# Fitting a helical minibinder to lactoylglutathione lyase

The binder covers a patch of lactoylglutathione lyase from Bacteroidaceae where an alanine-rich helix lies beside exposed loops. Small nonpolar side chains and open backbone groups fill the middle of this surface, and charged residues line its rim.

Target sequence: MLNEILFHHVGYVVADIRLSAAQFAQLGYVAGEILYDEGLQVELCYLTKEGAPLVELVHQLQSGSLEASLLHANGVMPYHLAYEALGFDKACEELLAQGYERLFAPVQVGALQGIRICYFHHPDAGYIELIEKR

Starting binder, 64 residues in three helices: SEEEEDRQYLRYSRNNSPEELLRQIDSQLRFYRSLHEDGLISEEIYEIIRRRLERFRAAVERSR

This is the structural model for those sequences.
Amino acid sequence: MLNEILFHHVGYVVADIRLSAAQFAQLGYVAGEILYDEGLQVELCYLTKEGAPLVELVHQLQSGSLEASLLHANGVMPYHLAYEALGFDKACEELLAQGYERLFAPVQVGALQGIRICYFHHPDAGYIELIEKR
Amino acid sequence: SEEEEDRQYLRYSRNNSPEELLRQIDSQLRFYRSLHEDGLISEEIYEIIRRRLERFRAAVERSR
Repeated sequence: MLNEILFHHVGYVVADIRLSAAQFAQLGYVAGEILYDEGLQVELCYLTKEGAPLVELVHQLQSGSLEASLLHANGVMPYHLAYEALGFDKACEELLAQGYERLFAPVQVGALQGIRICYFHHPDAGYIELIEKR
Repeated sequence: SEEEEDRQYLRYSRNNSPEELLRQIDSQLRFYRSLHEDGLISEEIYEIIRRRLERFRAAVERSR
């Protein structure tokens, strides 16, 4: 049972963080600093709005990525929900036991101070991200 | 409301040093000025965001 996870953000695939941030500004969101992770070749930007869930803009620079494929097929869209897990390894194991497919081995995100993440997919849940909570 | 904005600021700030918050706020101000200069957001939206960020900056300065 995953009773130690906390909702963190809605993830969006975007083509251009500046353009998307400008549109979300009209909806009352304020963009944080754009974060770049060289190892993952990704730009990230967190958007906040009072009373609303956190939004993460994801611009993946690698053309062969999941994000690039989704962007190509569908355009800018929400694509995953992310949760912080205090017991990260155990939470990953529990998702696998429930039939989720792990998309990659957990990776450290340098732009997030080395916090580990992993994406999972289930046909009835879509894409779920687990984020290591320290 | 201003009270709700203050609560959001307090939640955001609990995991960052004042020095880091000031750096982030200054980066945000430059970002939105650039969006406005490039015509991507209106002056009205830019001023709303700028005033909120300046208010956060002042609050962080007081907490140092």

All effects on binding described here are estimated from computed structures and have not been tested by experiment. Each trial mutates the template, the best design so far, and is compared with it. Target residues are always labeled as such, and all others belong to the binder.

## The central loop and the neighboring helix

In trial 1, Arg23Ile is predicted to weaken binding. Arg23, in helix 2, forms a salt bridge with target Glu33, whereas isoleucine finds no lasting partner. Gln28 also stops packing against target Gly32. Losing the charge pair probably costs more than is gained as Glu20 leaves the like charge of target Glu33. The starting design remains the template.

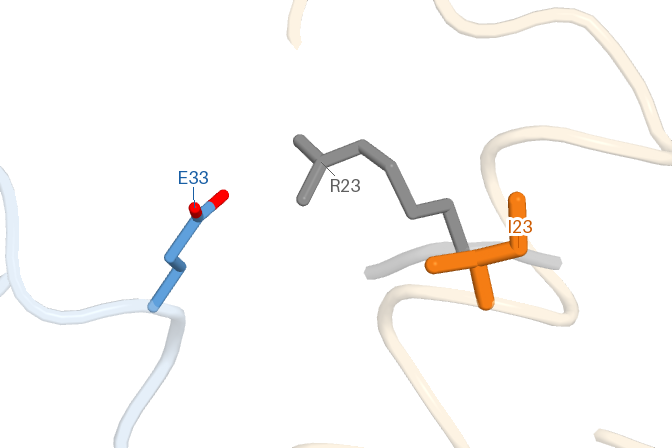
Arg23Ile beside target Glu33, with the old side chain in gray, the new one in orange and the target in blue. Throughout, dashed lines are the polar contacts of just the one model drawn; the text counts only contacts that most of the models share.

In trial 2, the Ser27Ala + Arg52Ala change decreases the binder's predicted affinity. Ser27 only grazes target Glu33, as Arg52 does target Val30, and neither alanine keeps a stable contact. Such light contacts may matter, but they do not clearly explain the loss. Both mutations are dropped.

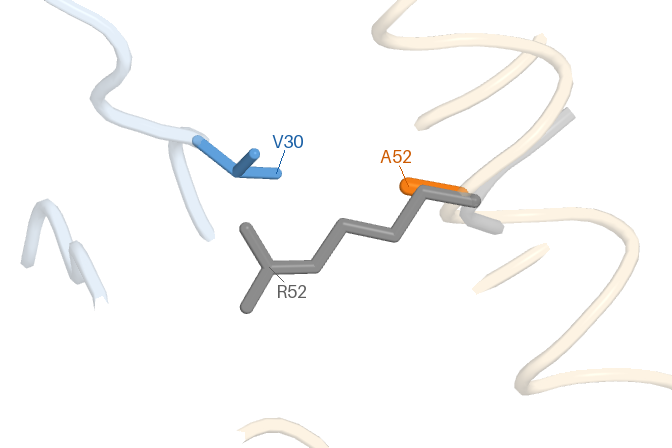
Arg52Ala with target Val30.

Trial 3 evaluates Phe31Tyr + Asp38Met, and the result is a far looser binder in the model. In the template, Phe31 rests against target Arg18 and Ala21, while Asp38 forms a salt bridge with the same arginine. The variant cannot be placed reliably on the target. A hydroxyl added to a snug site, the missing negative charge, or both could be responsible, and the template stands.

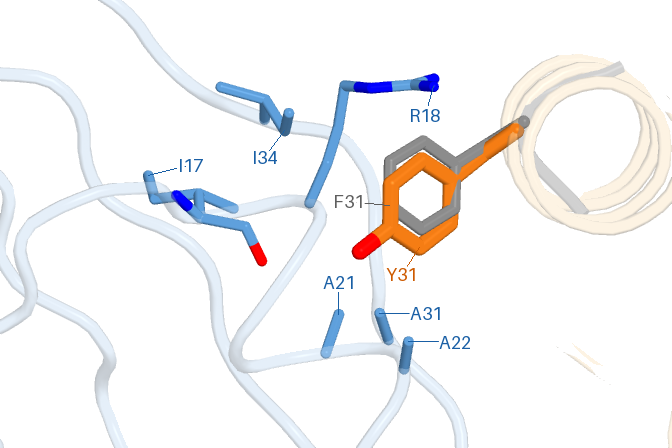
Phe31Tyr, overlaid on the template's pose, among target Ile17, Arg18, Ala21 and Ile34.

The prediction for trial 4, Gln8Arg + Ile49Gln, is that binding is sharply down. Gln8 lies against target Glu50 and hydrogen-bonds to its backbone, and Ile49 covers target Ala25 and Val30. The variant's position is too uncertain to assign new contacts, though a polar amide seems a poor match for that nonpolar patch. The pair is discarded.

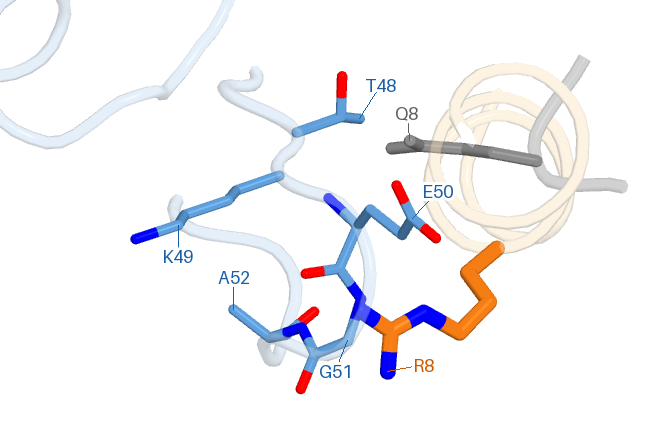
Gln8Arg, overlaid on the template's pose, beside the target loop from Thr48 to Ala52.

## Helix 1 and the surrounding loops

In trial 5, Arg11Asn has essentially no effect on predicted binding. Neither side chain holds a contact with the target, which fits the position's apparent tolerance. The template keeps Arg11.

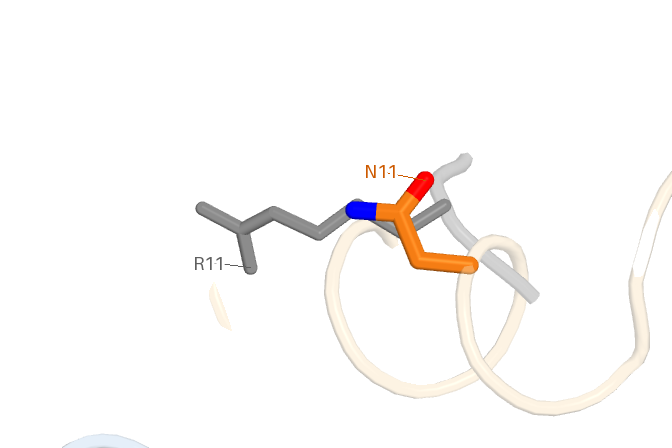
Arg11Asn, with the old binder overlaid on the new pose and no target residue near enough to draw.

In trial 6, the Glu5Asp + Ile45Leu change lowers the computed affinity. Asp5 settles against target Glu50, which Glu5 only brushes, and Leu45 reaches target Gln26 while keeping the isoleucine's contact with target Ala25. However, Ile49 comes away from target Val30. The new contacts may not repay that lost nonpolar packing, and neither mutation is kept.

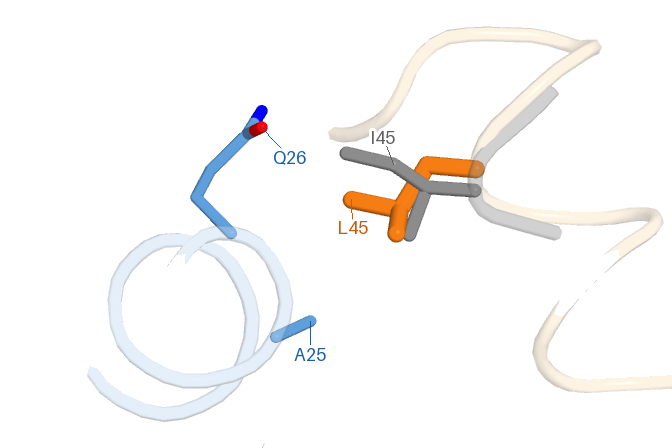
Ile45Leu with target Ala25 and Gln26.

Trial 7 tests Tyr12Val + Gln24Gly + Gln28Ser, and the resulting design is predicted to bind more tightly than the template. Tyr12 has no consistent partner, but Val12 nestles against target Gly32, Tyr46 and Thr48. Gly24 gives up a faint contact with target Glu33. Ser28 keeps the hydrogen bond to the backbone of target Ala31, without the glutamine's packing against target Gly32.

Elsewhere, Gln8 gains hydrogen bonds to target Thr48 and leans on target Lys49. Smaller side chains may let helix 1 sit closer, although their separate contributions are unknown. This variant becomes the template.

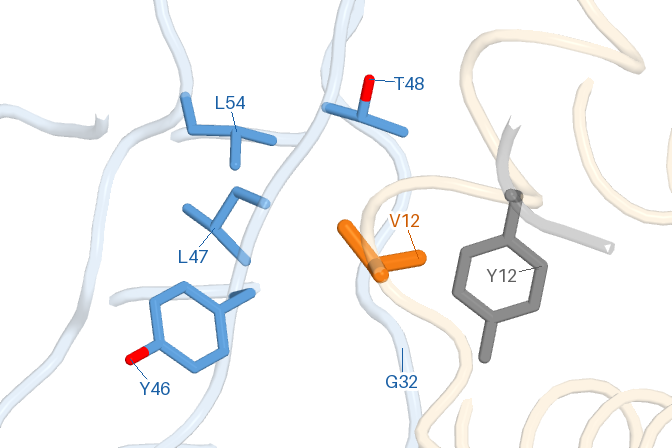
Tyr12Val near target Gly32, Tyr46, Thr48 and Leu54, with the old binder overlaid on the new pose.

The call for trial 8, Arg11Asn + Ser13Trp, is that modeled binding is up. Where Ser13 makes no lasting contact, the broad ring of Trp13 spreads over target Gly32, Leu35 and Tyr46. Arg11, which in this template touches target Leu54, loses that contact as asparagine, and Val12 takes it over. Arg14 gains a salt bridge with target Glu84, while Gln8 trades its hydrogen bonds with target Thr48 for one to the backbone of target Ala52.

Burying nonpolar surface under the tryptophan is a plausible cause, but neither mutation is tested alone on this template. Both are carried forward.

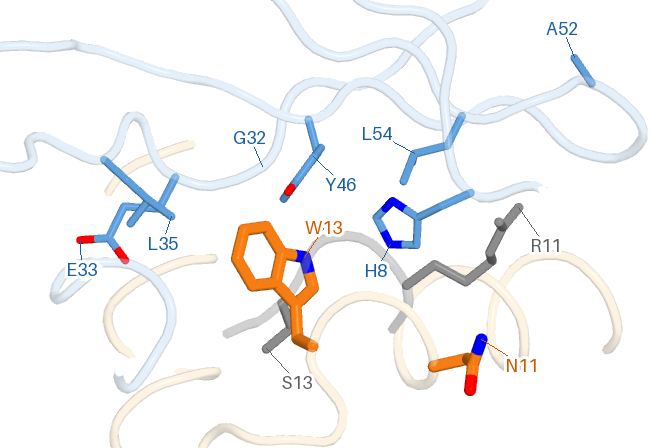
Ser13Trp and Arg11Asn with target Gly32, Leu35, Tyr46 and Leu54.

In trial 9, Gly24Met is expected to weaken binding. Methionine lies against target Gly32 and Glu33, where glycine scarcely reaches the latter. Yet Val12 leaves target Tyr46, Ser1 loses its backbone hydrogen bond to target Glu50, and Gln8 shifts from target Ala52 toward target Glu50 and Gly51. Bulk here seems to buy local contact by unsettling helix 1, and Gly24 stays.

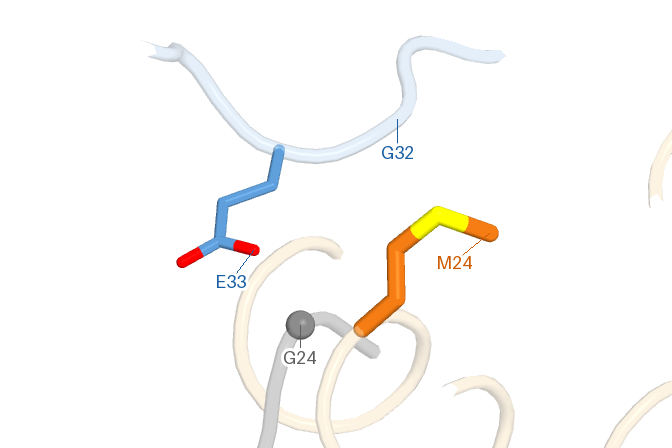
Gly24Met with target Gly32 and Glu33.

In trial 10, the Asp6Thr change increases the binder's predicted affinity. Neither residue engages the target, so the effect appears indirect. Gln8 adds hydrogen bonds to the backbone of target Lys49 and Gly51, and Tyr9 comes to rest on target Gly32. Removing a charge from the very acidic start of helix 1 may change how that helix sits. Thr6 joins the template.

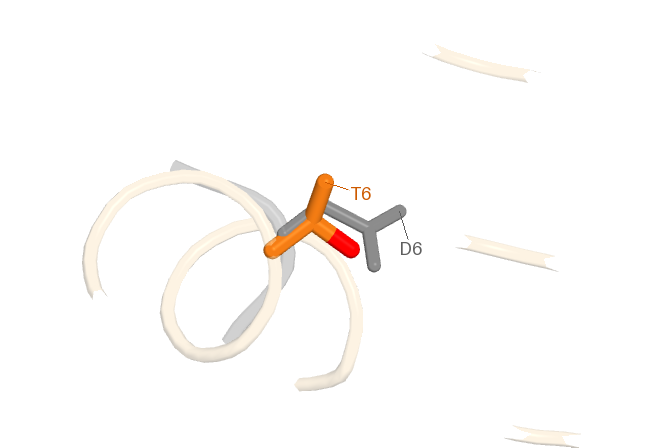
Asp6Thr, with no target residue close enough to show.

## The binder's loops and helix 3

Trial 11 examines Gln8Arg + Asn16Ser + Leu40Glu, which gives a much looser binder in the model. Gln8 hydrogen-bonds to the backbone of target Lys49, Gly51 and Ala52, and arginine keeps only the last of these. Ser16 merely brushes target Gln113, to which Asn16 hydrogen-bonds. Glu40 still meets target Leu19 but brings a charge to a nonpolar contact.

Tyr9 gains packing against target Val30, while Glu5, Ile45 and Arg52 each lose some of theirs. Any of the mutations could contribute, and none is kept.

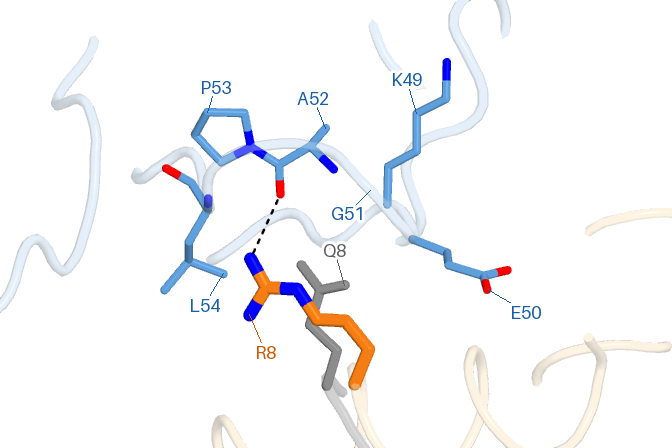
Gln8Arg beside the target segment from Lys49 to Leu54.

For trial 12, Ser1Val + Arg14His + Leu40Lys, predicted binding is far down. Val1 loses the backbone hydrogen bond to target Glu50, and His14 loses the salt bridge with target Glu84. Lys40 remains against target Leu19, again putting a charge where leucine offers only hydrocarbon. As in trial 11, Tyr9 replaces Arg52 on target Val30 and Ile45 leaves target Gln26. That shared shift hints at position 40 without isolating it. The template is unchanged.

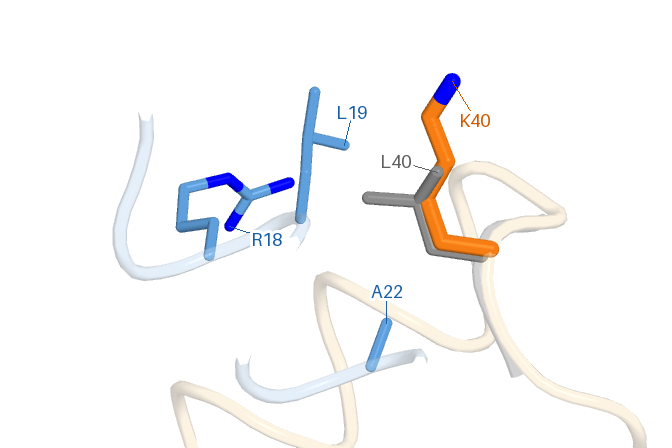
Leu40Lys with target Arg18, Leu19 and Ala22.

In trial 13, Leu53Pro + Phe56Tyr greatly weakens modeled binding. Leu53 presses against target Val30, which Phe56 only skims, and the variant has no dependable placement. Proline lacks the amide hydrogen that a helix needs, so distortion of helix 3 is a reasonable guess, though the tyrosine may also matter. Both are set aside.

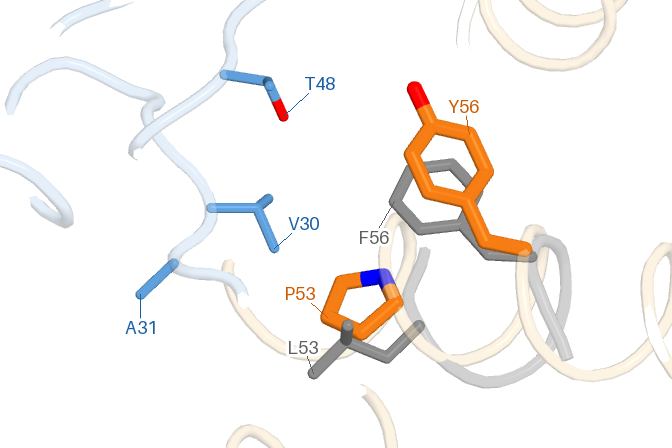
Leu53Pro and Phe56Tyr, overlaid on the template's pose, near target Val30, Ala31 and Thr48.

In trial 14, the Arg14Asp + Ile41Leu change reduces the expected affinity. Arg14 pairs with target Glu84 despite the nearby positive charge of target Lys133. Aspartate might in principle pair with that lysine, but it engages neither residue. Leu41 only glances off target Ala22 and Ala25, whereas Ile41 sits firmly on the former. Tyr9's new contact with target Val30 apparently does not compensate, and the template stands.

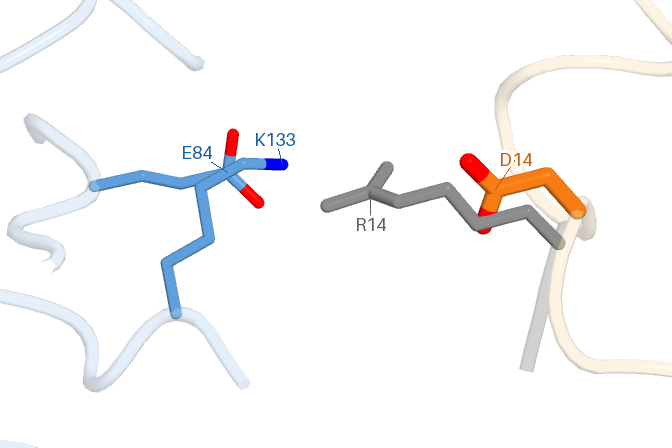
Arg14Asp with target Glu84 and Lys133.

## The contact face of helix 2

Trial 15 evaluates Trp13Ser + Ser28Lys, and the variant is predicted to bind far more loosely. Ser13 gives up the tryptophan's whole patch. Ser28, which now hydrogen-bonds to the backbone of target Ala31, Gly32 and Glu33, becomes a lysine that simply lies against target Gly32. Gln8 also loses its bonds to the target backbone, and Glu5 approaches the like charge of target Glu50. Packing and polar anchoring seem to fail together, and the pair is rejected.

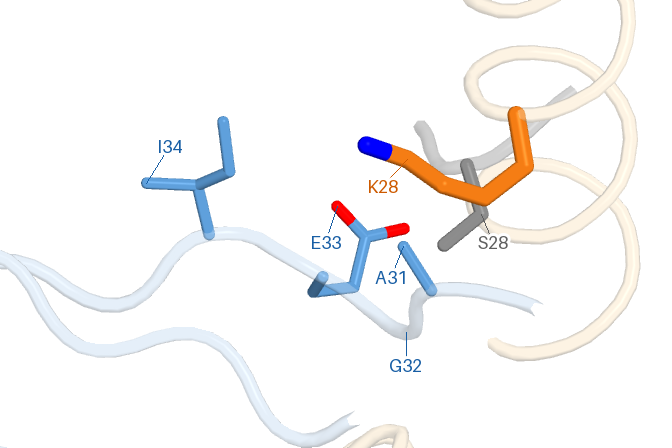
Ser28Lys beside target Ala31, Gly32, Glu33 and Ile34.

The call for trial 16, Phe31Tyr + Tyr32Ala, is that computed binding is steeply down. Phe31 fits among target Arg18, Ala21 and Ile34, and Tyr32 both covers target Ala31 and hydrogen-bonds to its backbone. No trustworthy arrangement emerges for the variant. Alanine offers neither ring nor hydroxyl, but its effect cannot be separated from that of Tyr31. Both original residues stay.

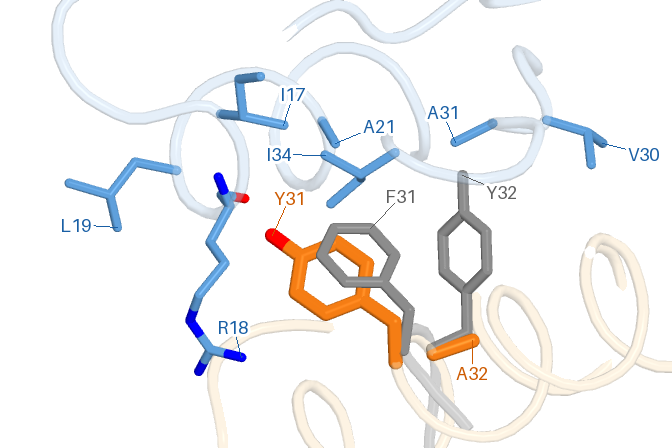
Phe31Tyr and Tyr32Ala, overlaid on the template's pose, with target Arg18, Ala21, Ala31 and Ile34.

In trial 17, Ser1Tyr + Phe31Tyr is predicted to weaken binding severely. Tyr1 rests against target Glu50 in place of the serine's backbone hydrogen bond. Tyr31 keeps the phenylalanine's packing and even adds a hydrogen bond to the backbone of target Ile17. These contacts do not explain so large a drop, although stripping water from a hydroxyl can cost more than a new bond returns. Neither mutation is adopted.

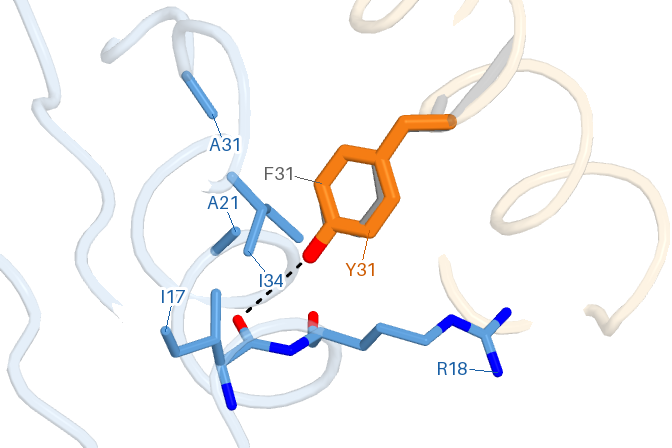
Phe31Tyr among target Ile17, Arg18, Ala21 and Ile34.

In trial 18, the Glu5Arg + Leu35Phe change sharply decreases the modeled affinity. In the template, Glu5 lies against target Glu50, and Leu35 against target Arg18 and Ala22. Arginine looks attractive beside a glutamate, yet the variant cannot be positioned with confidence. The rigid phenyl ring may crowd the target helix, or the charge reversal may disturb helix 1. The template is retained.

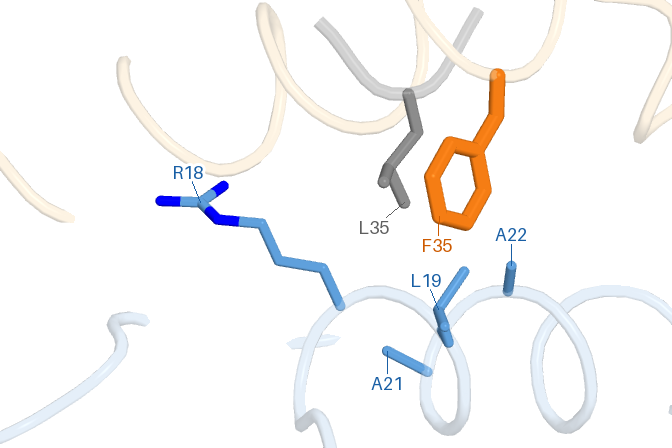
Leu35Phe with target Arg18, Leu19, Ala21 and Ala22.

## The whole interface

The best design is the template from trial 10, carrying Asp6Thr + Arg11Asn + Tyr12Val + Ser13Trp + Gln24Gly + Gln28Ser. It is predicted to bind far better than the starting design, and its interface is modeled with confidence.

Final sequence: SEEEETRQYLNVWRNNSPEELLRGIDSSLRFYRSLHEDGLISEEIYEIIRRRLERFRAAVERSR

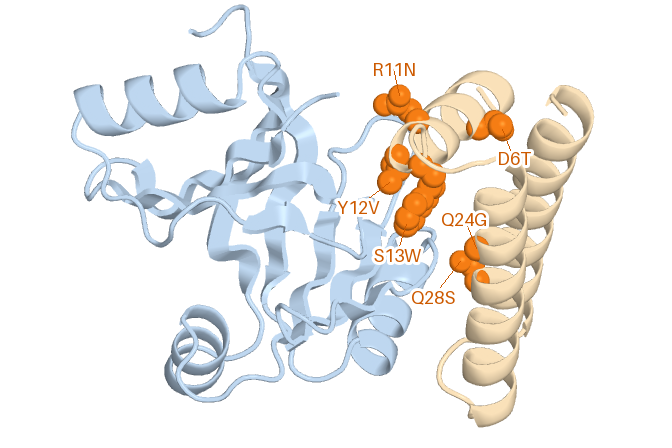
The final complex, with the target in pale blue, the binder in pale orange and side chains that differ from the start as orange spheres.

The predictions favor a binder that covers this target's nonpolar patches and hydrogen-bonds to its exposed loop backbone. On helix 1, that means a compact hydrophobic residue at position 12 and a large aromatic at 13, together covering target Leu35, Tyr46 and Leu54. Neutral polar side chains serve the target backbone, with Gln8 at the target loop around Gly51, and Ser28 and Tyr32 at the one around Ala31. Glycine is preferred to methionine at position 24, and threonine to aspartate at 6.

Over the target helix and target Val30, the favored design keeps Phe31, Leu35, Leu40, Ile41, Ile45, Ile49 and Leu53 as a nonpolar face. At the rim, Asp38 pairs with target Arg18 and Arg14 with target Glu84. Arg23 also outperforms isoleucine in the starting design, though its salt bridge is absent from the final model.

The changes to avoid are mostly inferred from combined mutations, so each is a caution rather than a rule. The predictions disfavor designs with long positive side chains at 8 or 28, a charge at 40, a polar residue at 49, proline within helix 3, or broken salt bridges at the rim. They also disfavor enlarging the residues that meet the target helix at 31 and 35, where every variant carrying Tyr31 or Phe35 is expected to bind far more weakly.